The target is a phage head-tail adaptor from Corynebacterium.

Target sequence: MIFTERITILRARIVDGEYGGKEEDWTNPVEIPVTFPVSVQPVGSEETESAASHQVSDKWRVFSEPPNLIEELRPTDRVRVDTWGGIELDVAARPLHWRTEFLAHTECDLEVIRGARRN

Starting binder: SSLYRADAEILMFSGETHKVRKYIEGDYDLDDQDDLNKILNKALRKARDEDGIDMSGLYIPPVLRIKNLDQ

In silico complex, binder last:
């Protein structure tokens, strides 16, 4: 695994909705640059990842370069992959922050954005 | 306390994979990420001390499976 990608965390602002509730506003999200390299890879099982999932996958996973942790990342954020021309992905699950005396890094599942969301 | 079995696959920068099974006694909540980290840290330490695995060559944190054997 090679860590050559750069990402920015995108966070919606919370605004009042049309019917009085709260909504996410993605038109001018808060941007939190990640200051260290990451790897963004297609998701599959370890046994089948290279053969099946990356060819047609809507699912991705980001890995931070050890010993860095992406501590600011939240389950409700998006991730913009700056080295892929700014392609945006949804965070699909709670980020996992692995922290030991030997190694530390973050893993987080990402997925393609669905529906008519504005970037 | 409970007895936990930790199964880990350790990936090295060399491309080698080590599959290890370690037993860890303690009081842990498997839904708490901090407790999962403590179990992983102890399992990796045992892998170093008992199996002679060179932790300086560790590439990414291993795939970890944990079972509480007292349930």

Nothing here comes from an assay: all structures and all effects on binding are a model's predictions.

## Mutant 1: R45E

Arg45, on the binder's helix, forms a salt bridge with target Glu101 and rests against Phe102. The predicted effect of R45E on binding is unfavorable, and the starting design remains the baseline. The model cannot place this mutant with confidence. The likely reason is that glutamate removes the salt bridge and brings a negative charge toward one already on the target.

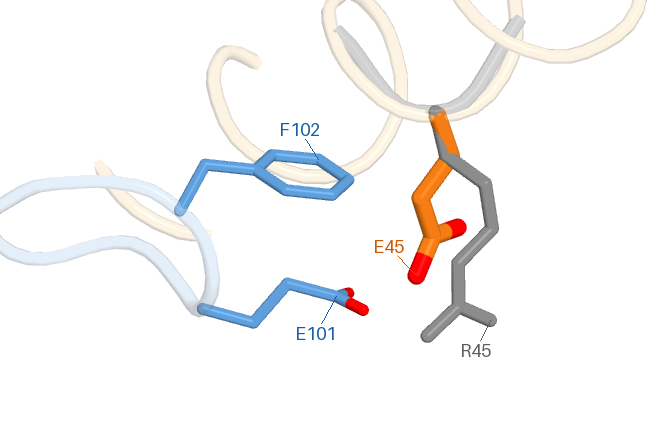
R45E laid onto the baseline pose near target Glu101 and Phe102, with the old side chain gray, the new one orange and target residues blue. Throughout, dashed lines are the polar contacts of just the one model drawn; some don't hold up in repeat predictions, and the text doesn't count them.

## Mutant 2: N41H+R45W

Binder Asn41 lies against target Thr100 and Glu101, hydrogen bonding to both the backbone and side chain of the latter, while Arg45 pairs with the same glutamate. When N41H+R45W is introduced into the baseline, predicted binding is weakened, and both changes are dropped. No reliable pose emerges. Tryptophan cannot form the salt bridge and histidine may not reproduce the amide's hydrogen bonds, but their effects cannot be separated.

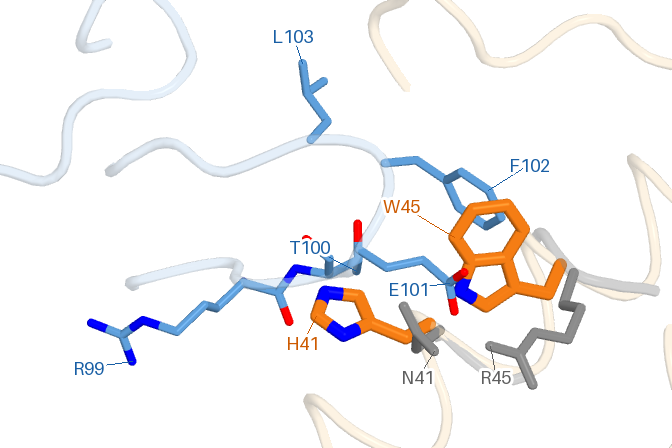
N41H+R45W laid onto the baseline pose, with target Arg99 through Leu103.

## Mutant 3: L44K

Leu44, on the binder's helix, sits against target Thr100 and Phe102. For the L44K mutant, the computed strength of binding shrinks, so leucine stays. The placement of the binder becomes uncertain. Leucine offers the phenylalanine ring a branched nonpolar surface, which a lysine, with its charged tip that prefers water, probably cannot replace.

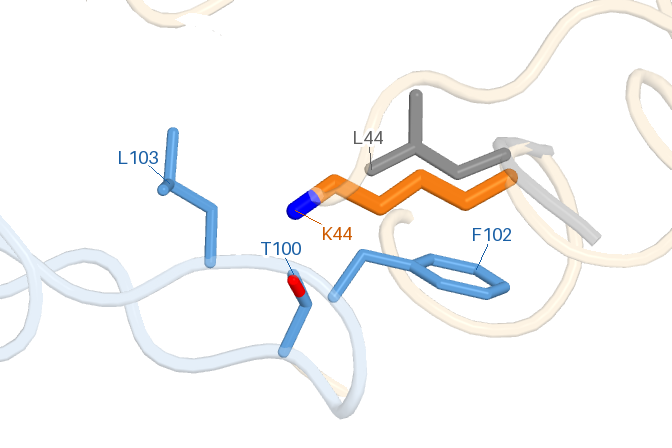
L44K laid onto the baseline pose, with target Thr100, Phe102 and Leu103.

## Mutant 4: R48M

Arg48, a turn further along the binder's helix, only grazes target Glu101 and Phe102. With R48M, the binder's predicted affinity falls, and the change is not kept. The model finds no convincing pose, which so light a contact does little to explain. Arginine may help through longer-range attraction to Glu101.

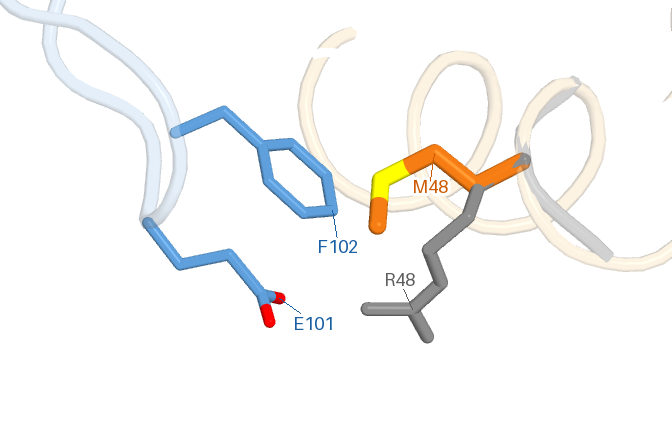
R48M laid onto the baseline pose beside target Glu101 and Phe102.

## Mutant 5: L40V

Binder Leu40 reaches from the helix to target Trp98 and Thr100. L40V is predicted to be unfavorable, leaving the baseline as it is. There is no dependable pose from which to read new contacts. Valine is shorter and less suited to a helix, so being nonpolar is probably not enough here, and leucine's shape seems to matter.

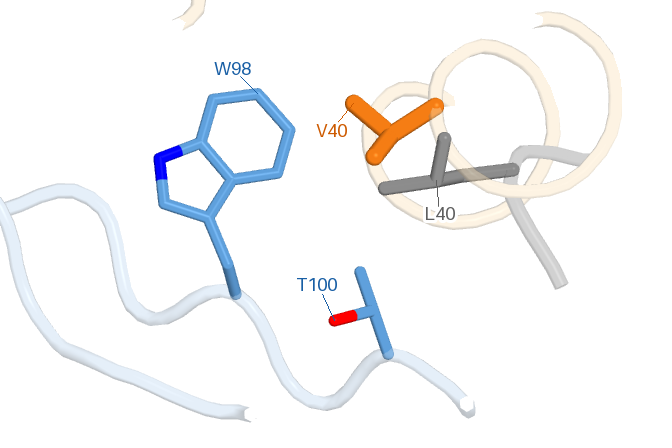
L40V with target Trp98 and Thr100.

## Mutant 6: N37Q+L44T

Binder Asn37 hydrogen bonds to the backbone of target His97 and Arg99 and touches Trp98 and Arg99; Leu44 covers Thr100 and Phe102. Introducing N37Q+L44T weakens modelled binding, and neither change is retained. The pose is again uncertain. Glutamine's extra carbon could carry the amide out of register with the target backbone, and threonine offers Phe102 less nonpolar surface. Either or both could be responsible.

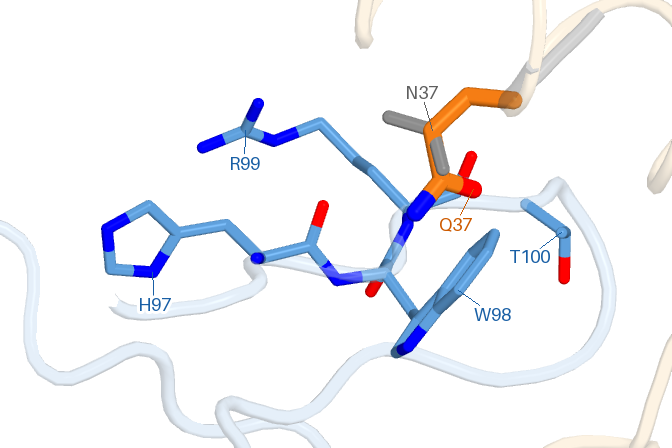
N37Q laid onto the baseline pose, with target His97 through Thr100.

## Mutant 7: P61V

Pro61, in the binder's third strand, contacts target Leu103 and His105. For the P61V mutant, the predicted strength of binding grows by a large margin, and it becomes the baseline.

Val61 itself keeps only the Leu103 contact, but its neighbors Ile60 and Pro62 now reach target Phe63. The backbone of binder Leu30 also gains a hydrogen bond to target Arg94, while binder Leu44 loses touch with Thr100. Proline constrains the backbone and lacks an amide hydrogen, whereas valine is well suited to strands. The benefit probably comes from letting this whole segment settle against the target.

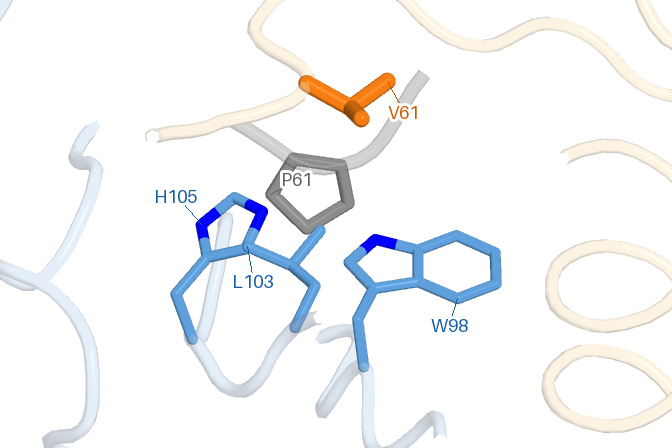
P61V with target Trp98, Leu103 and His105.

## Mutant 8: F13K+P62F

Binder Phe13 is in a loop with no consistent target contact, and Pro62, in the third strand, touches target Phe63. Modified by F13K+P62F, the binder rises in predicted affinity, and both changes enter the baseline.

Phe62 contacts target Met1 as well as Phe63, while Lys13 makes no lasting contact. Binder Val61 gains a backbone hydrogen bond to His105, Leu44 returns to Thr100, and Val63 takes over from Leu64 against Trp98. Trading another strand proline for a broad nonpolar ring is a plausible explanation, though neither change is tested alone.

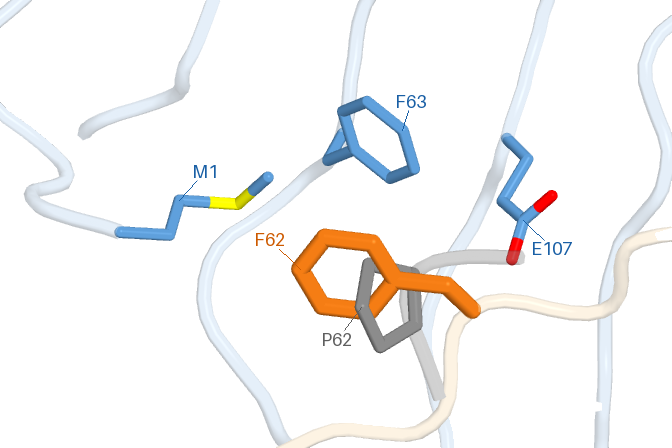
P62F with target Met1, Phe63 and Glu107.

## Mutant 9: H18E

His18, in the binder's second strand, has no persistent contact with the target. The computed effect of H18E is strongly unfavorable, and it is discarded. The model no longer settles on a pose. Interface contacts do not explain this; an effect on the binder's own fold or charge is possible.

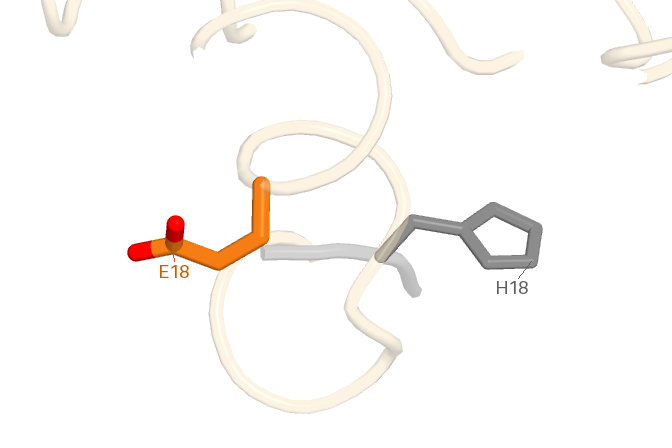
H18E laid onto the baseline pose, with no target residue near enough to draw.

## Mutant 10: I60F

Ile60, in the binder's third strand, now lies against target Met1, Phe3 and Pro66. When I60F is introduced, predicted binding is greatly improved, and this mutant becomes the baseline.

Phe60 keeps those partners and extends to target Phe63 and His105. Binder Tyr59 gains a hydrogen bond to the backbone of Met1, while Val61 gives up its backbone bond to His105. This patch is largely nonpolar and rich in rings, and a phenyl group probably fills it more completely than isoleucine does.

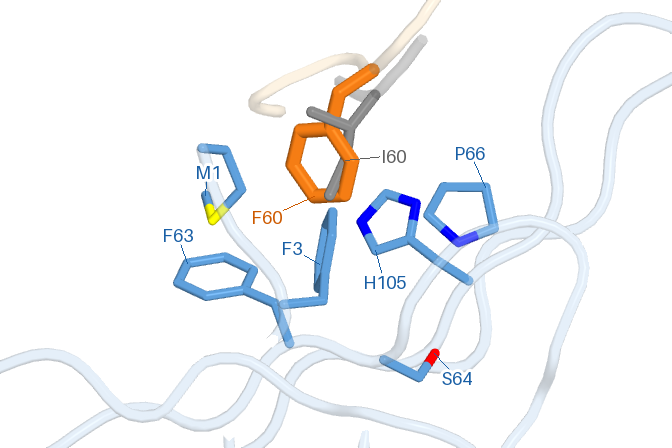
I60F with target Met1, Phe3, Phe63, Ser64, Pro66 and His105.

## Mutant 11: N37R+L40F

On the binder's helix, Asn37 bonds to the backbone of target His97 and Arg99, and Leu40 rests on Trp98 and Thr100. For N37R+L40F, the expected strength of binding shrinks sharply, and the baseline stands.

Arg37 touches only Arg99, a like charge, and the hydrogen bonds to the target backbone are gone. Phe40 has the same partners as leucine, with nothing added for its bulk. The lost bonds are the most visible explanation, but a poor fit at position 40 may contribute.

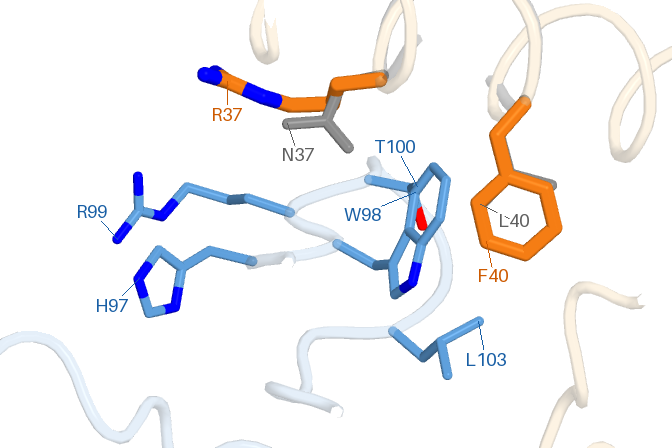
N37R+L40F with target His97 through Thr100 and Leu103.

## Mutant 12: L40Y+F60H

Binder Leu40 contacts target Trp98 and Thr100, and Phe60 spans Met1, Phe3, Phe63, Pro66 and His105. With L40Y+F60H, the binder's modelled affinity falls steeply, so neither change is kept.

Tyr40 retains leucine's partners. His60 holds Phe3, Pro66 and His105 and hydrogen bonds to the backbone of Ser64, but leaves Met1 and Phe63. Binder Val63 gains a backbone bond to target Glu107, and Tyr59 loses its bond to Met1. The new polar contacts may be poor compensation for lost nonpolar coverage, although the larger ring at position 40 could also be costly.

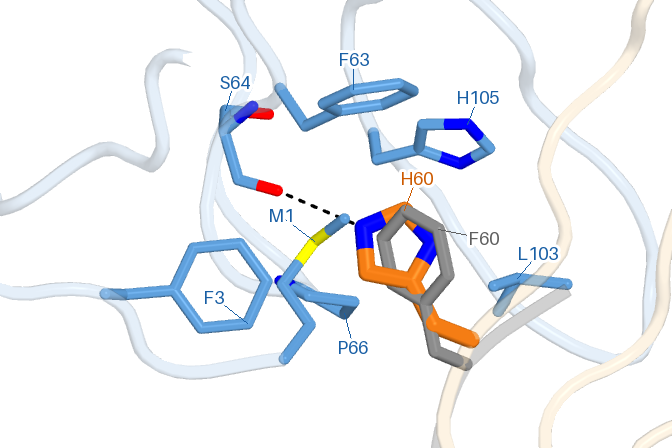
F60H with target Met1, Phe3, Phe63, Ser64, Pro66, Leu103 and His105.

## Mutant 13: L11F+M55F

Leu11, in the binder's first strand, just brushes target Met1, and Met55, in a loop, leans on target Phe102. L11F+M55F is predicted to be highly unfavorable and is set aside.

Phe11 has no stable target contact, and Phe55 still meets Phe102. Binder Leu58 also reaches Phe102, Phe62 reaches target Arg61, and Val61 recovers its backbone bond to His105. These additions do not account for the result. One or both rings may fit poorly within the binder itself.

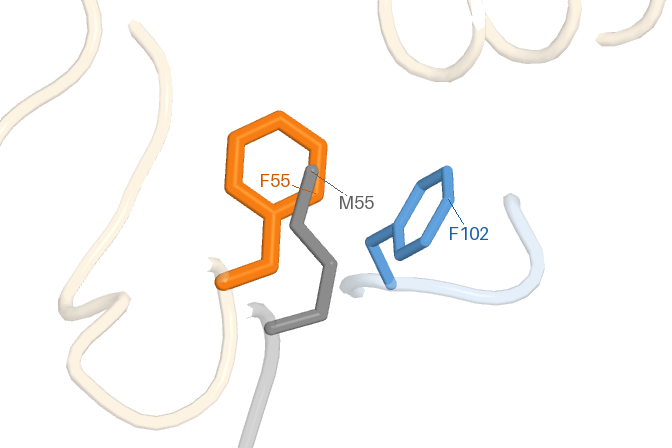
M55F beside target Phe102.

## Mutant 14: Q33M+N37Y

Gln33, early in the binder's helix, touches target Leu96 and His97 and hydrogen bonds to the His97 backbone; Asn37 bonds to the backbone of His97 and Arg99. When Q33M+N37Y is introduced, computed binding is much weakened, and both original residues stay. The model gives no trustworthy pose. Methionine cannot replace an amide's hydrogen bonding and tyrosine has a very different reach, so the pair probably loses its hold on this stretch of target backbone.

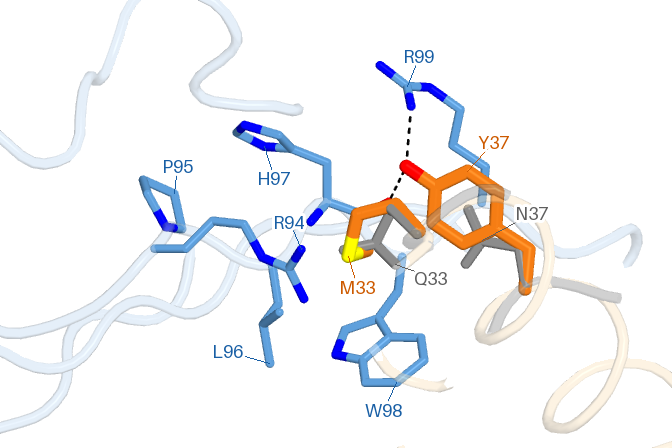
Q33M+N37Y with target Arg94 through Arg99.

## Mutant 15: Y59R+V63I

In the binder's third strand, Tyr59 hydrogen bonds to the backbone of target Met1, and Val63 touches Trp98. For Y59R+V63I, the predicted strength of binding persists at about the same level, and the baseline is not replaced.

Arg59 loses the hydrogen bond and merely skims target Pro66, while Ile63 keeps the Trp98 contact. The bond to Met1 may be dispensable and the two branched side chains interchangeable, though a gain and a loss could also be cancelling.

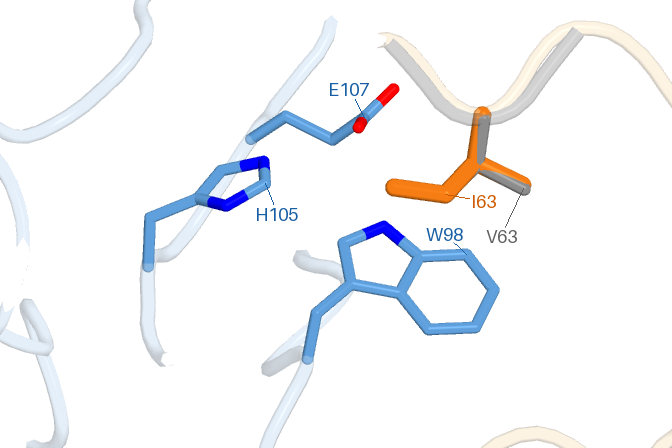
V63I with target Trp98, His105 and Glu107.

## Mutant 16: M55V

Binder Met55 extends from its loop to target Phe102. With M55V alone, predicted affinity falls, and methionine stays.

Val55 still touches Phe102. Elsewhere, binder Val61 regains its backbone bond to His105 and Tyr59 loses its bond to Met1, an exchange that does not clearly explain the decline. Methionine's long, flexible chain may fit here better than a short branch or a rigid ring.

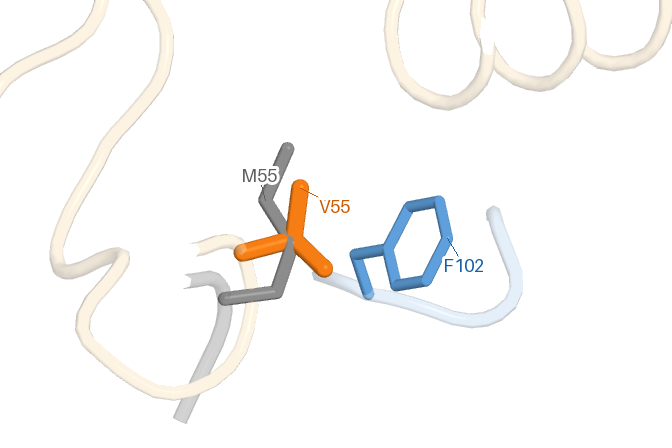
M55V beside target Phe102.

## Mutant 17: L40K+M55A

Binder Leu40 covers target Trp98 and Thr100, and Met55 covers Phe102. The modelled effect of L40K+M55A is strongly unfavorable, and the baseline is unchanged. The binder cannot be positioned reliably. Lysine brings a charge to a nonpolar contact, and alanine removes most of the side chain facing Phe102. Both probably hurt, in unknown proportions.

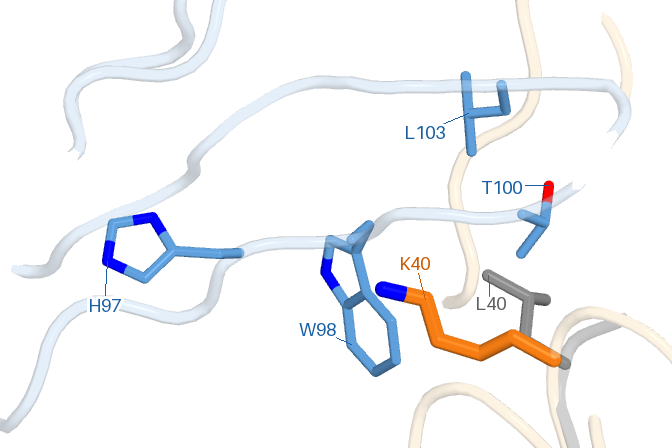
L40K laid onto the baseline pose, with target His97, Trp98, Thr100 and Leu103.

## Mutant 18: L36V

Leu36, on the binder's helix, lies against target Trp98. When L36V is introduced, predicted binding is weakened, and the change is not adopted.

Val36 still contacts Trp98, but nearby binder Gln33 no longer rests against target Leu96 and His97. As at position 40, a shorter side chain that branches close to the backbone may disturb how the helix seats.

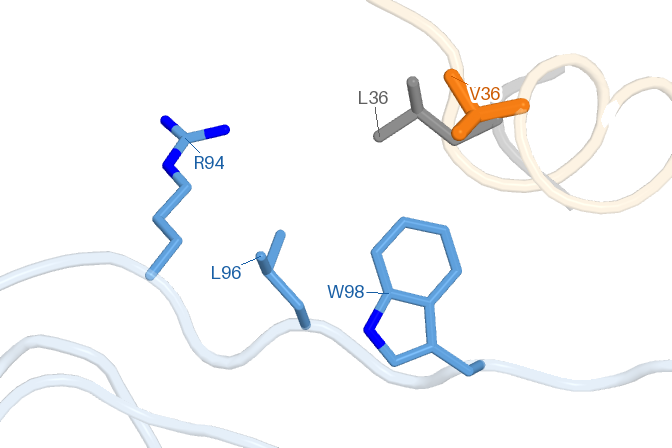
L36V with target Arg94, Leu96 and Trp98.

## What the predictions favor

The best design is mutant 10, which carries F13K+I60F+P61V+P62F. It is predicted to bind far better than the start, with a confidently modelled interface.

Final binder: SSLYRADAEILMKSGETHKVRKYIEGDYDLDDQDDLNKILNKALRKARDEDGIDMSGLYFVFVLRIKNLDQ

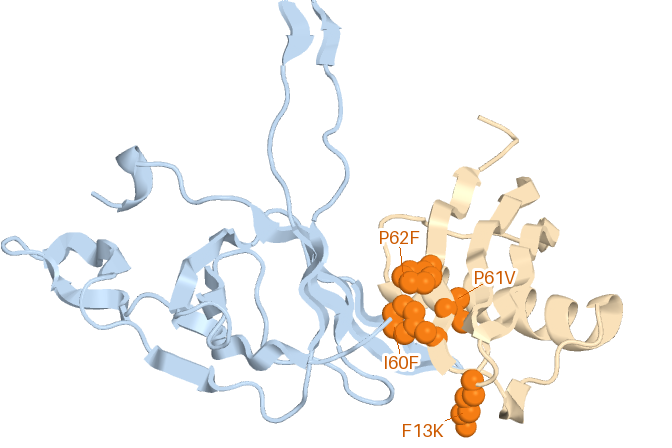
The whole final complex, with the target pale blue, the binder pale orange and side chains that differ from the start as orange spheres.

Along the binder's helix, the predictions favor keeping the original side chains. The amides of Gln33, Asn37 and Asn41 hydrogen bond to the target backbone at His97, Arg99 and Glu101, although they are only ever changed in combination. Leucines at 36 and 40 cover target Trp98, and Leu44 and the loop's Met55 cover Phe102. Arg45 supplies the positive partner for target Glu101, and Arg48 is worth keeping beside it.

In the binder's third strand, the predictions favor nonpolar residues that suit an extended backbone. The clearest cases are phenylalanine at 60, filling the patch around target Met1, Phe3, Phe63, Pro66 and His105, and valine in place of proline at 61, against Leu103. Phe62, against target Met1 and Phe63, has support only alongside F13K. Val63 and Ile66 add to the coverage of Trp98, and positions 59 and 63 appear to allow some variation.

The predictions argue against a negative charge facing target Glu101, lysine at the nonpolar contacts, and shortening binder Leu36, Leu40 or Met55 to valine. Aromatic rings at 40 or 55 and histidine at 60 appear only in paired changes, all with poor predicted binding. Positions away from the interface also need care, since H18E carries a large predicted cost despite His18 having no steady contact with the target.